The target is N-(5'-phosphoribosyl)anthranilate isomerase.

Target sequence: MRPLVKICGNYHQEDVASVSATDVDYMGFVFVASKRQVTIGQVKSWLDAPGMNQKIVALFVNESISVIKEVYNALPVEVIQCHGTESIEYIKELRAELDCEIWKVIHADDQALAVMSSFEGLVDGYVVDCKVSGQWGGTGQSFNWDLIPSFLEEGKRQSVKVLIAGGVAPQNIDKLVSYQPDGIDISSGVETNGHKDQNKIEYIIERVSHLANNNERVSR

Starting binder: SDDDEEERREFFEELNELLREFIKELREEGVDLDDPEEARAAKEELKERIRAIAKKHPGFANFNFRDLVLGIIYVDDGEDYTDEEKAEIAKILQ

Structure prediction before any mutation:
Amino acid sequence: MRPLVKICGNYHQEDVASVSATDVDYMGFVFVASKRQVTIGQVKSWLDAPGMNQKIVALFVNESISVIKEVYNALPVEVIQCHGTESIEYIKELRAELDCEIWKVIHADDQALAVMSSFEGLVDGYVVDCKVSGQWGGTGQSFNWDLIPSFLEEGKRQSVKVLIAGGVAPQNIDKLVSYQPDGIDISSGVETNGHKDQNKIEYIIERVSHLANNNERVSR
Amino acid sequence: SDDDEEERREFFEELNELLREFIKELREEGVDLDDPEEARAAKEELKERIRAIAKKHPGFANFNFRDLVLGIIYVDDGEDYTDEEKAEIAKILQ
Repeated sequence: MRPLVKICGNYHQEDVASVSATDVDYMGFVFVASKRQVTIGQVKSWLDAPGMNQKIVALFVNESISVIKEVYNALPVEVIQCHGTESIEYIKELRAELDCEIWKVIHADDQALAVMSSFEGLVDGYVVDCKVSGQWGGTGQSFNWDLIPSFLEEGKRQSVKVLIAGGVAPQNIDKLVSYQPDGIDISSGVETNGHKDQNKIEYIIERVSHLANNNERVSR
Repeated sequence: SDDDEEERREFFEELNELLREFIKELREEGVDLDDPEEARAAKEELKERIRAIAKKHPGFANFNFRDLVLGIIYVDDGEDYTDEEKAEIAKILQ
């Protein structure tokens, strides 16, 4: 089985059209004030297109549970992604109010494993942002990828999935897949002129699928 | 629309530049963000500078200060900030 593929930061109909035409697993939408912020109404209008099969992820940063519930009740959201500094108590309350997956974003620093461990039993997955601290502009440079095996082992210990994020792009995808993550999360790395580029996304899927097939053949 | 998209992009780019410069200024001035009075003063100064930018961008006249800053450091331009800088910003937002 290939790693899961999530494409995040969709904020225009053409983004949704490009992503929905591919075999990615998740389509992410940002409900935080940002360049890529969306509204419920926008997303509803884009998801009316027939044939879309991707699971919907709604991304928030330290948002009130009532606002999250409005989005969850209005859209076919399968995952709430908590991207801020949400506490254990907040996640417990959120989990009591919703019947969907909750993913927590972890920033890959020297405290990341301790933070992941503190959420054990409370989340269905982690998105680990592996971008090297202080590095600017998604150049595809080195990241904290040496730490990936330790993050995957912690996710395995908790029996939850771990997706790797942070500067993922066509030029580094083969190396990332060699670590055998449960999934990958990509935003600007598959964009051209600020919008999702279907050709880059299909390249990602081709590489991820190709390398997964080779790994399976070797393991037999 | 394309014009609305460009206006939003320009607004957040200006905010990112402001936030980066503001953090640099606080460090150069030796502001102690663990001191509640200094953190509150920093918060109010940043709010005023953001208001000045917002006056140039019609769609952002009534903004949530905390949401704008969190969107910059965690969603759009998080790569531009170290973990220490994000922690400093968190102290300002409290």

All structures here, and all judgments of whether a change strengthens, weakens or preserves binding, are computed rather than measured.

## Mutant 1: D77->E, E79->L, E85->D

In the binder's third helix, D77 forms a salt bridge with target K35, while E79 packs against and pairs with target K131. Binder E85 has no steady contact. Together, the mutations leave the predicted stability of the complex about unchanged, so the starting design remains the incumbent, the best so far. Both salt bridges disappear, though L79 still rests against K131, which suggests that neither is essential.

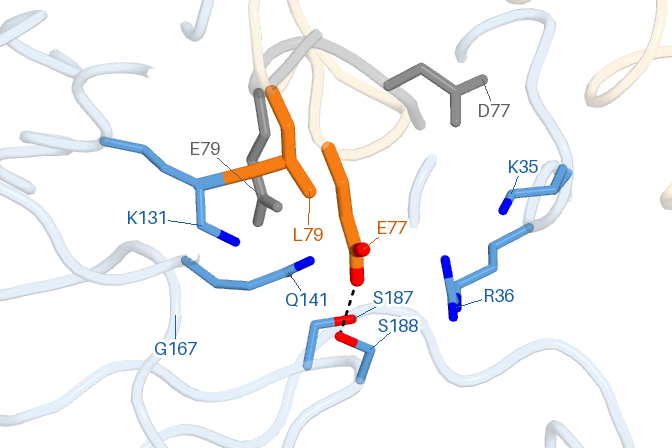
E79->L and D77->E near target K35, R36 and K131, with old side chains gray, new ones orange and target residues blue. Each close-up shows one of several predicted models, with close polar atoms joined by dashes; some don't hold up in repeat predictions, and the text doesn't count them.

## Mutant 2: E5->D

Binder E5, in the first helix, lies against target Y11 and hydrogen-bonds to target H195. Swap in aspartate and the design is predicted to bind much like the incumbent, which stays. The shorter acid packs against and hydrogen-bonds to target H12 instead, perhaps trading one histidine partner for a comparable one.

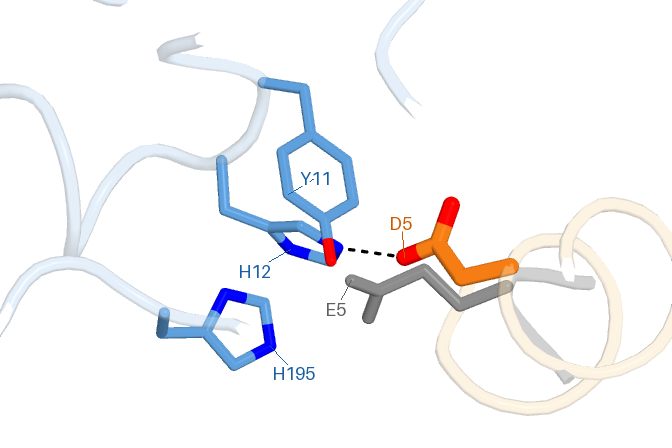
E5->D beside target Y11, H12 and H195.

## Mutant 3: L70->N, D77->E

Binder L70, in the third helix, packs against target V61, and D77 pairs with target K35. This mutant's predicted binding is weaker than the incumbent's. N70 still touches V61, but E77 loses the salt bridge. Since mutant 1 tolerated D77->E, suspicion falls on placing a polar amide against a nonpolar valine, although L70->N is not tested alone.

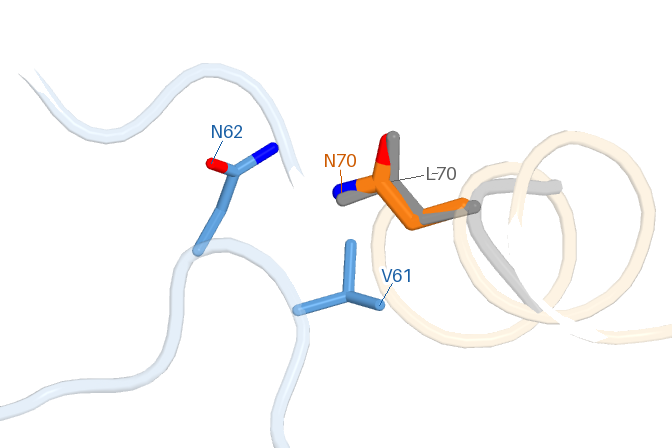
L70->N beside target V61 and N62.

## Mutant 4: A90->V

Binder A90, in the fourth helix, has no steady target contact. Consider valine here, which leaves predicted binding about the same and is not adopted. V90 makes no steady contact either, so its extra bulk apparently has nothing to engage.

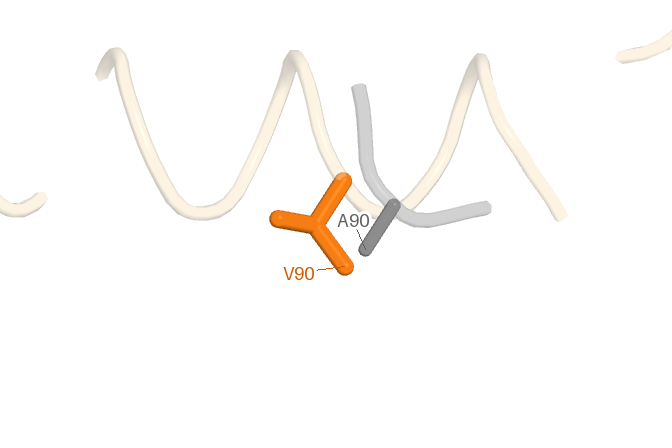
A90->V, with no target residue close enough to be drawn.

## Mutant 5: F12->W, D76->W, Y81->W

Binder F12, in the first helix, packs against target A33, S34 and K35. Binder D76 also contacts S34 and K35, hydrogen-bonding to the latter's backbone, while Y81, in a binder loop, has no steady partner. Relative to the incumbent, predicted binding deteriorates sharply. The mutant has no reliable placement on the target. Crowding of the S34 loop is plausible, but this mutant cannot assign the blame.

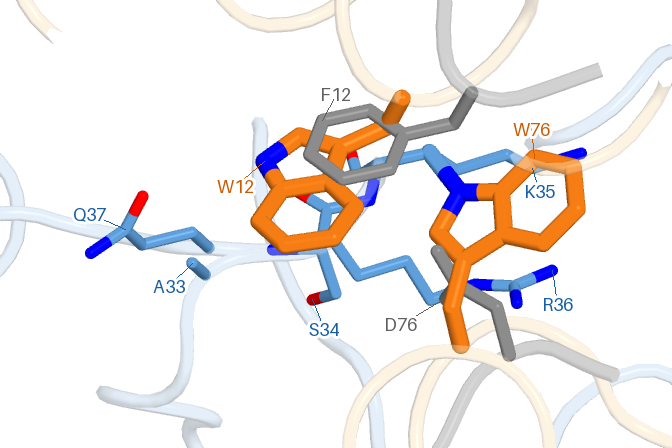
D76->W and F12->W by the target segment from A33 to Q37.

## Mutant 6: F12->W

Here only binder F12, the ring against target A33, S34 and K35, changes. Predicted affinity is severely compromised, again with no dependable bound arrangement. This mutation alone is thus enough to account for mutant 5, probably because the larger indole does not fit against the loop.

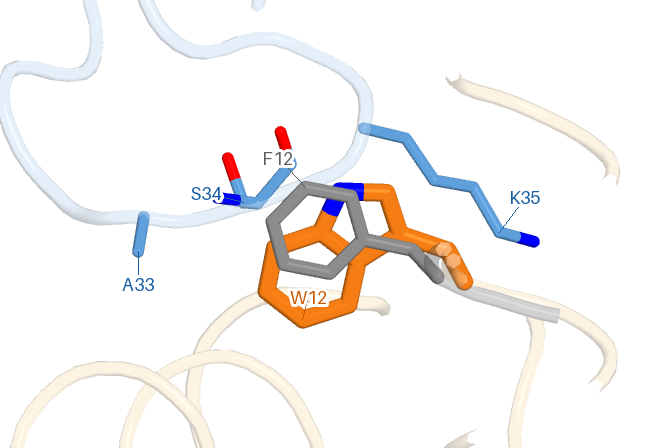
F12->W beside target A33, S34 and K35.

## Mutant 7: R66->H, E79->L

Binder R66, in the third helix, grazes target N62, and E79 pairs with target K131. The two mutations destabilize the modelled complex. H66 has no steady contact and L79 only brushes K131. Binder D76 exchanges its backbone hydrogen bond to target K35 for a salt bridge, and binder D77 engages target R36 and S188. These shifts suggest a less favorable seating, despite the new polar contacts.

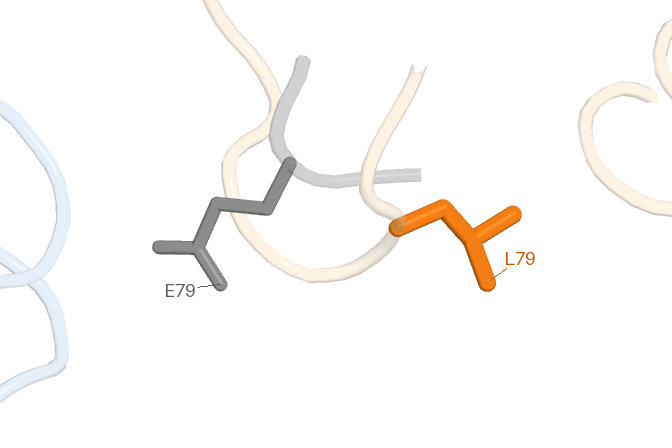
E79->L, with the old binder laid onto the new pose and no target residue close enough to be drawn.

## Mutant 8: E13->D, I72->V, Y74->F

Binder E13 barely reaches target K35, and I72 has no steady contact. Binder Y74, in the third helix, packs against target V61, G84, T85 and H107, and its backbone hydrogen-bonds to target H83. With these swaps the design is predicted to bind more strongly, and it becomes the incumbent.

D13 forms a salt bridge with K35, while V72 stays off the target. F74 keeps the tyrosine's contacts except H107. Better charge pairing could explain the gain, as could shedding a hydroxyl that is costly to bury, but neither is isolated.

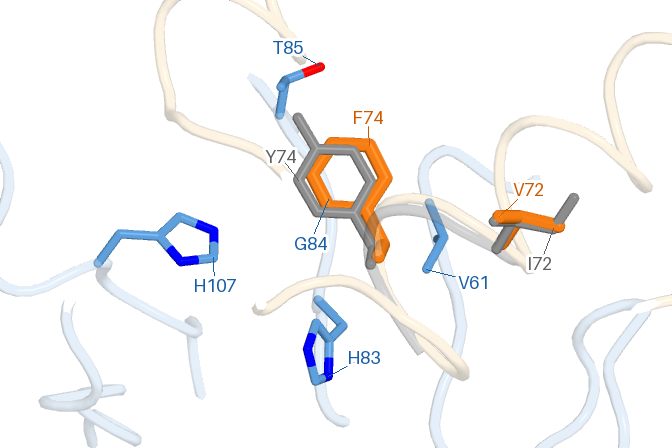
Y74->F and I72->V, with target V61, H83, G84, T85 and H107.

## Mutant 9: R66->S, G71->L

In the new incumbent, binder R66 hydrogen-bonds to the backbone of target N62, and G71 lies just within reach of target V32 and A33. This mutant's predicted binding is far weaker, and no convincing complex emerges. Serine may be too short to reach N62, and leucine may clash where glycine lets the helix approach closely.

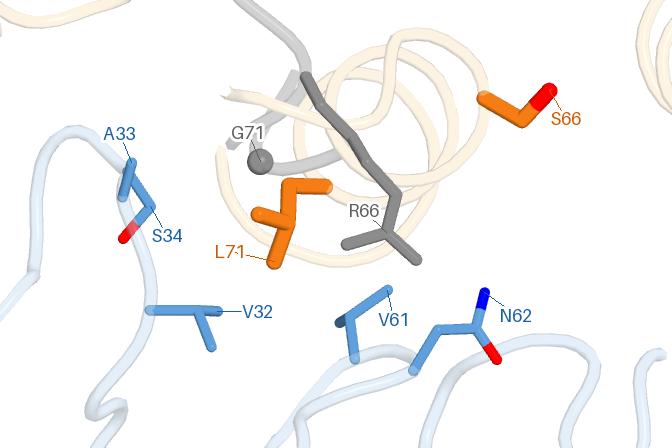
G71->L and R66->S near target V32, A33, S34, V61 and N62.

## Mutant 10: F74->S, D76->L

Binder F74 covers target V61, G84 and T85, while D76 holds target S34 and K35. Consider serine and leucine in their places, which greatly worsen predicted binding and leave the binder's position uncertain. Serine removes a broad packing surface, and leucine's side chain cannot hydrogen-bond, so either loss could be responsible.

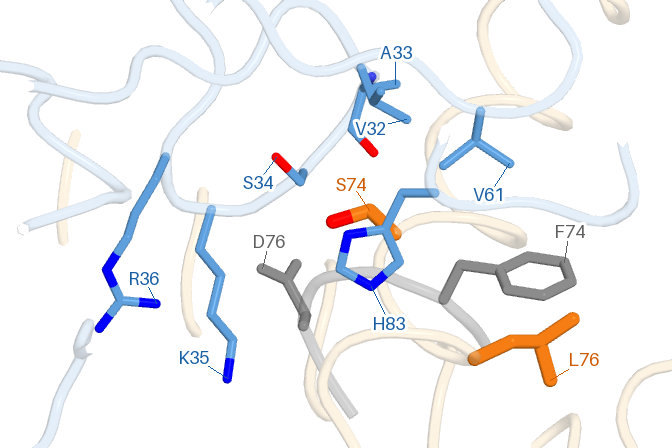
F74->S and D76->L laid onto the earlier design's pose, near target S34, K35, V61 and H83.

## Mutant 11: V75->I, D83->N

Binder V75 packs against target V32 and S34. Binder D83, in the fourth helix, sits near the like-charged target D109. Relative to the incumbent, predicted binding improves, and both mutations are carried forward.

I75 keeps the valine's contacts and also reaches target V30, V61 and H83. N83 packs against D109 and hydrogen-bonds to it and to the backbone of target H107. An added methylene probably fills a largely nonpolar hollow, while the amide turns a repulsion into a partnership. Their separate shares are unknown.

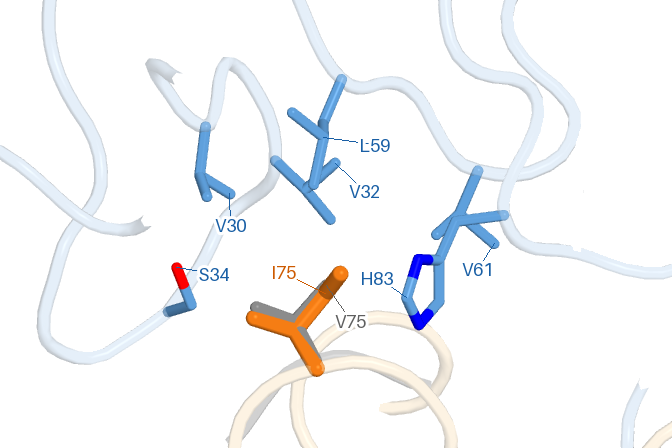
V75->I among target V30, V32, S34, L59, V61 and H83.

## Mutant 12: D13->N, D67->Y, Y81->M

Binder D13 pairs with target K35, D67 skims target A33, and Y81 brushes target V132 and S133. Predicted affinity falls far below the incumbent's. N13 keeps only a hydrogen bond to K35, and M81 has no steady contact. Y67 packs against target V32 and A33 and hydrogen-bonds to target E63 and the backbone of target F31. The lost charge pair or the added bulk may outweigh these gains, but the contacts do not settle the cause.

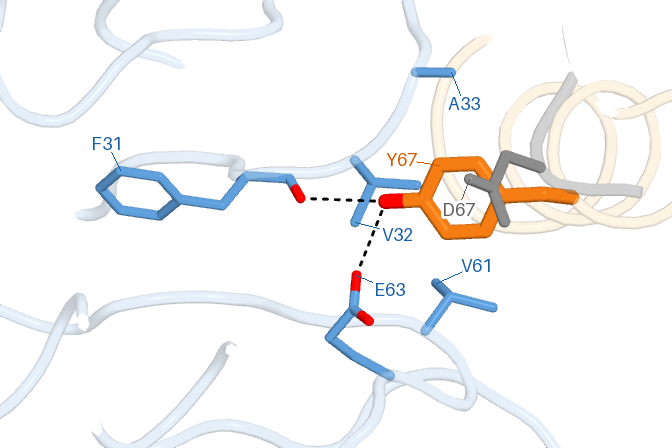
D67->Y near target F31, V32, A33, V61 and E63.

## Mutant 13: K86->L

Binder K86, in the fourth helix, makes only glancing contact with target H107. Leucine here strongly destabilizes the modelled complex. L86 has no steady partner. Elsewhere, binder N83 loses its hydrogen bond to target D109, R8 its bond to target Q37, and I75 its contact with target H83, although binder D77 gains a salt bridge with target K35. The lysine may help seat the binder indirectly, as its own contact hardly explains so large a drop.

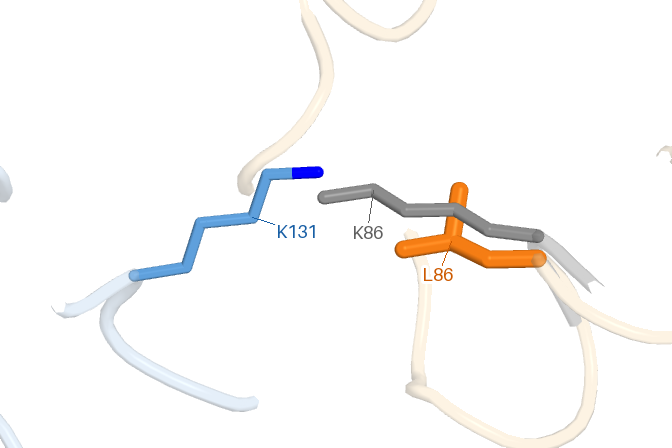
K86->L near target K131, with the old binder laid onto the new pose.

## Mutant 14: R8->Y, R66->H, L70->Q

Binder R8, in the first helix, packs against target K35 and hydrogen-bonds to target Q37 and the backbone of S34. Binder R66 grazes target N62, and L70 rests on target V61. Swap in all three and the result is a weaker predicted binder. Y8 barely reaches the loop, H66 has no steady contact, and binder D76 loses its hold on S34 and K35. Q70 keeps V61 and adds a hydrogen bond to N62, apparently too little to offset the loosened loop.

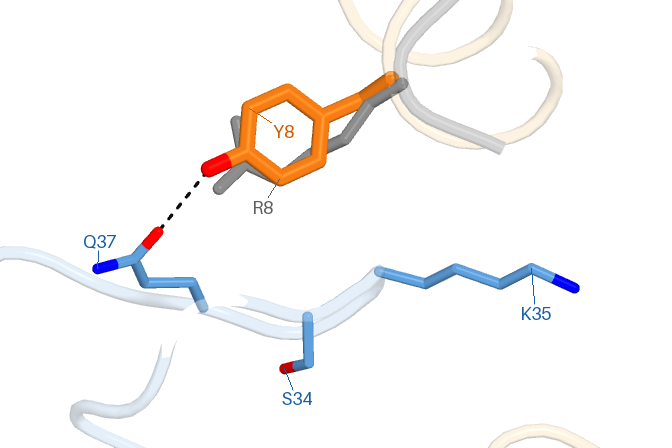
R8->Y beside target S34, K35 and Q37.

## Mutant 15: F12->L

Binder F12 still packs against target A33, S34 and K35. The leucine mutant's predicted binding is on par with the incumbent's, so phenylalanine stays. L12 retains S34 and K35 but loses A33, and binder E5 lets go of target Y11 and H195. Taken with mutant 6, this suggests that position 12 needs no aromatic ring but has a size limit.

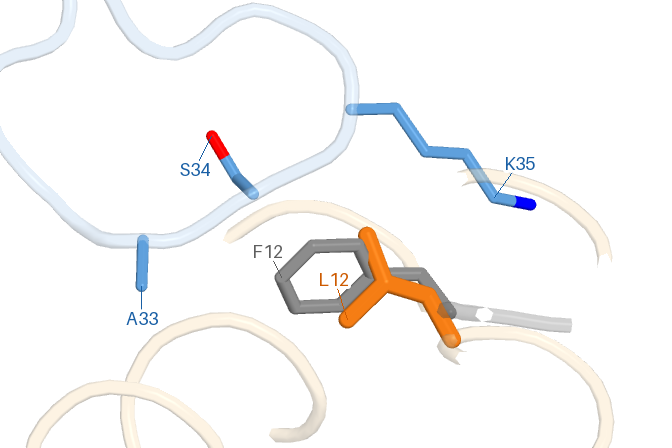
F12->L beside target A33, S34 and K35.

## Mutant 16: A90->V

Binder A90 still has no steady target contact. Consider valine again, which now improves predicted binding and is kept. V90 lightly touches target N62 and T85, while binder T82 loses contact with target S133. So faint a touch does not fully explain the gain. Because the same mutation was neutral in mutant 4, its value seems to depend on the changes adopted since.

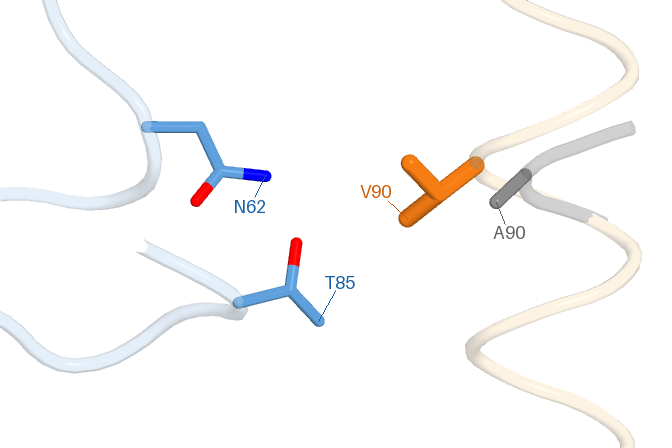
A90->V near target N62 and T85.

## What the target wants

Mutant 16 is the best design overall, carrying E13->D, I72->V, Y74->F, V75->I, D83->N and A90->V. It is predicted to bind far better than the starting design, through a confidently modelled interface.

Final binder: SDDDEEERREFFDELNELLREFIKELREEGVDLDDPEEARAAKEELKERIRAIAKKHPGFANFNFRDLVLGVIFIDDGEDYTNEEKAEIVKILQ

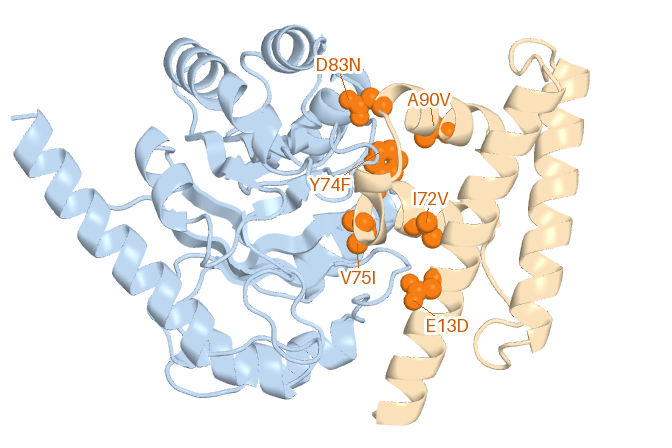
The whole final complex, with the target pale blue, the binder pale orange and side chains that differ from the start as orange spheres.

The predictions favor a nonpolar center on the binder's third helix: leucine at 70 against target V61, an aromatic ring at 74 over V61, G84 and T85, and isoleucine at 75 reaching V30 and V32. Along the target loop from A33 to Q37, they favor phenylalanine or leucine at binder position 12, hydrogen bonding from R8 and D76, and an acid at 13 to pair with K35. On the fourth helix, they favor a neutral amide at 83 facing target D109, lysine at 86 and, in this background, valine at 90. Binder positions 5, 77 and 79 appear more forgiving.

The clearest mutations to avoid are F12->W and K86->L, each of which greatly weakens predicted binding on its own. Replacing R66, making 70 polar, shrinking 74, or adding bulk at 67, 71 or 76 also looks unfavorable, though these changes appear only in combinations.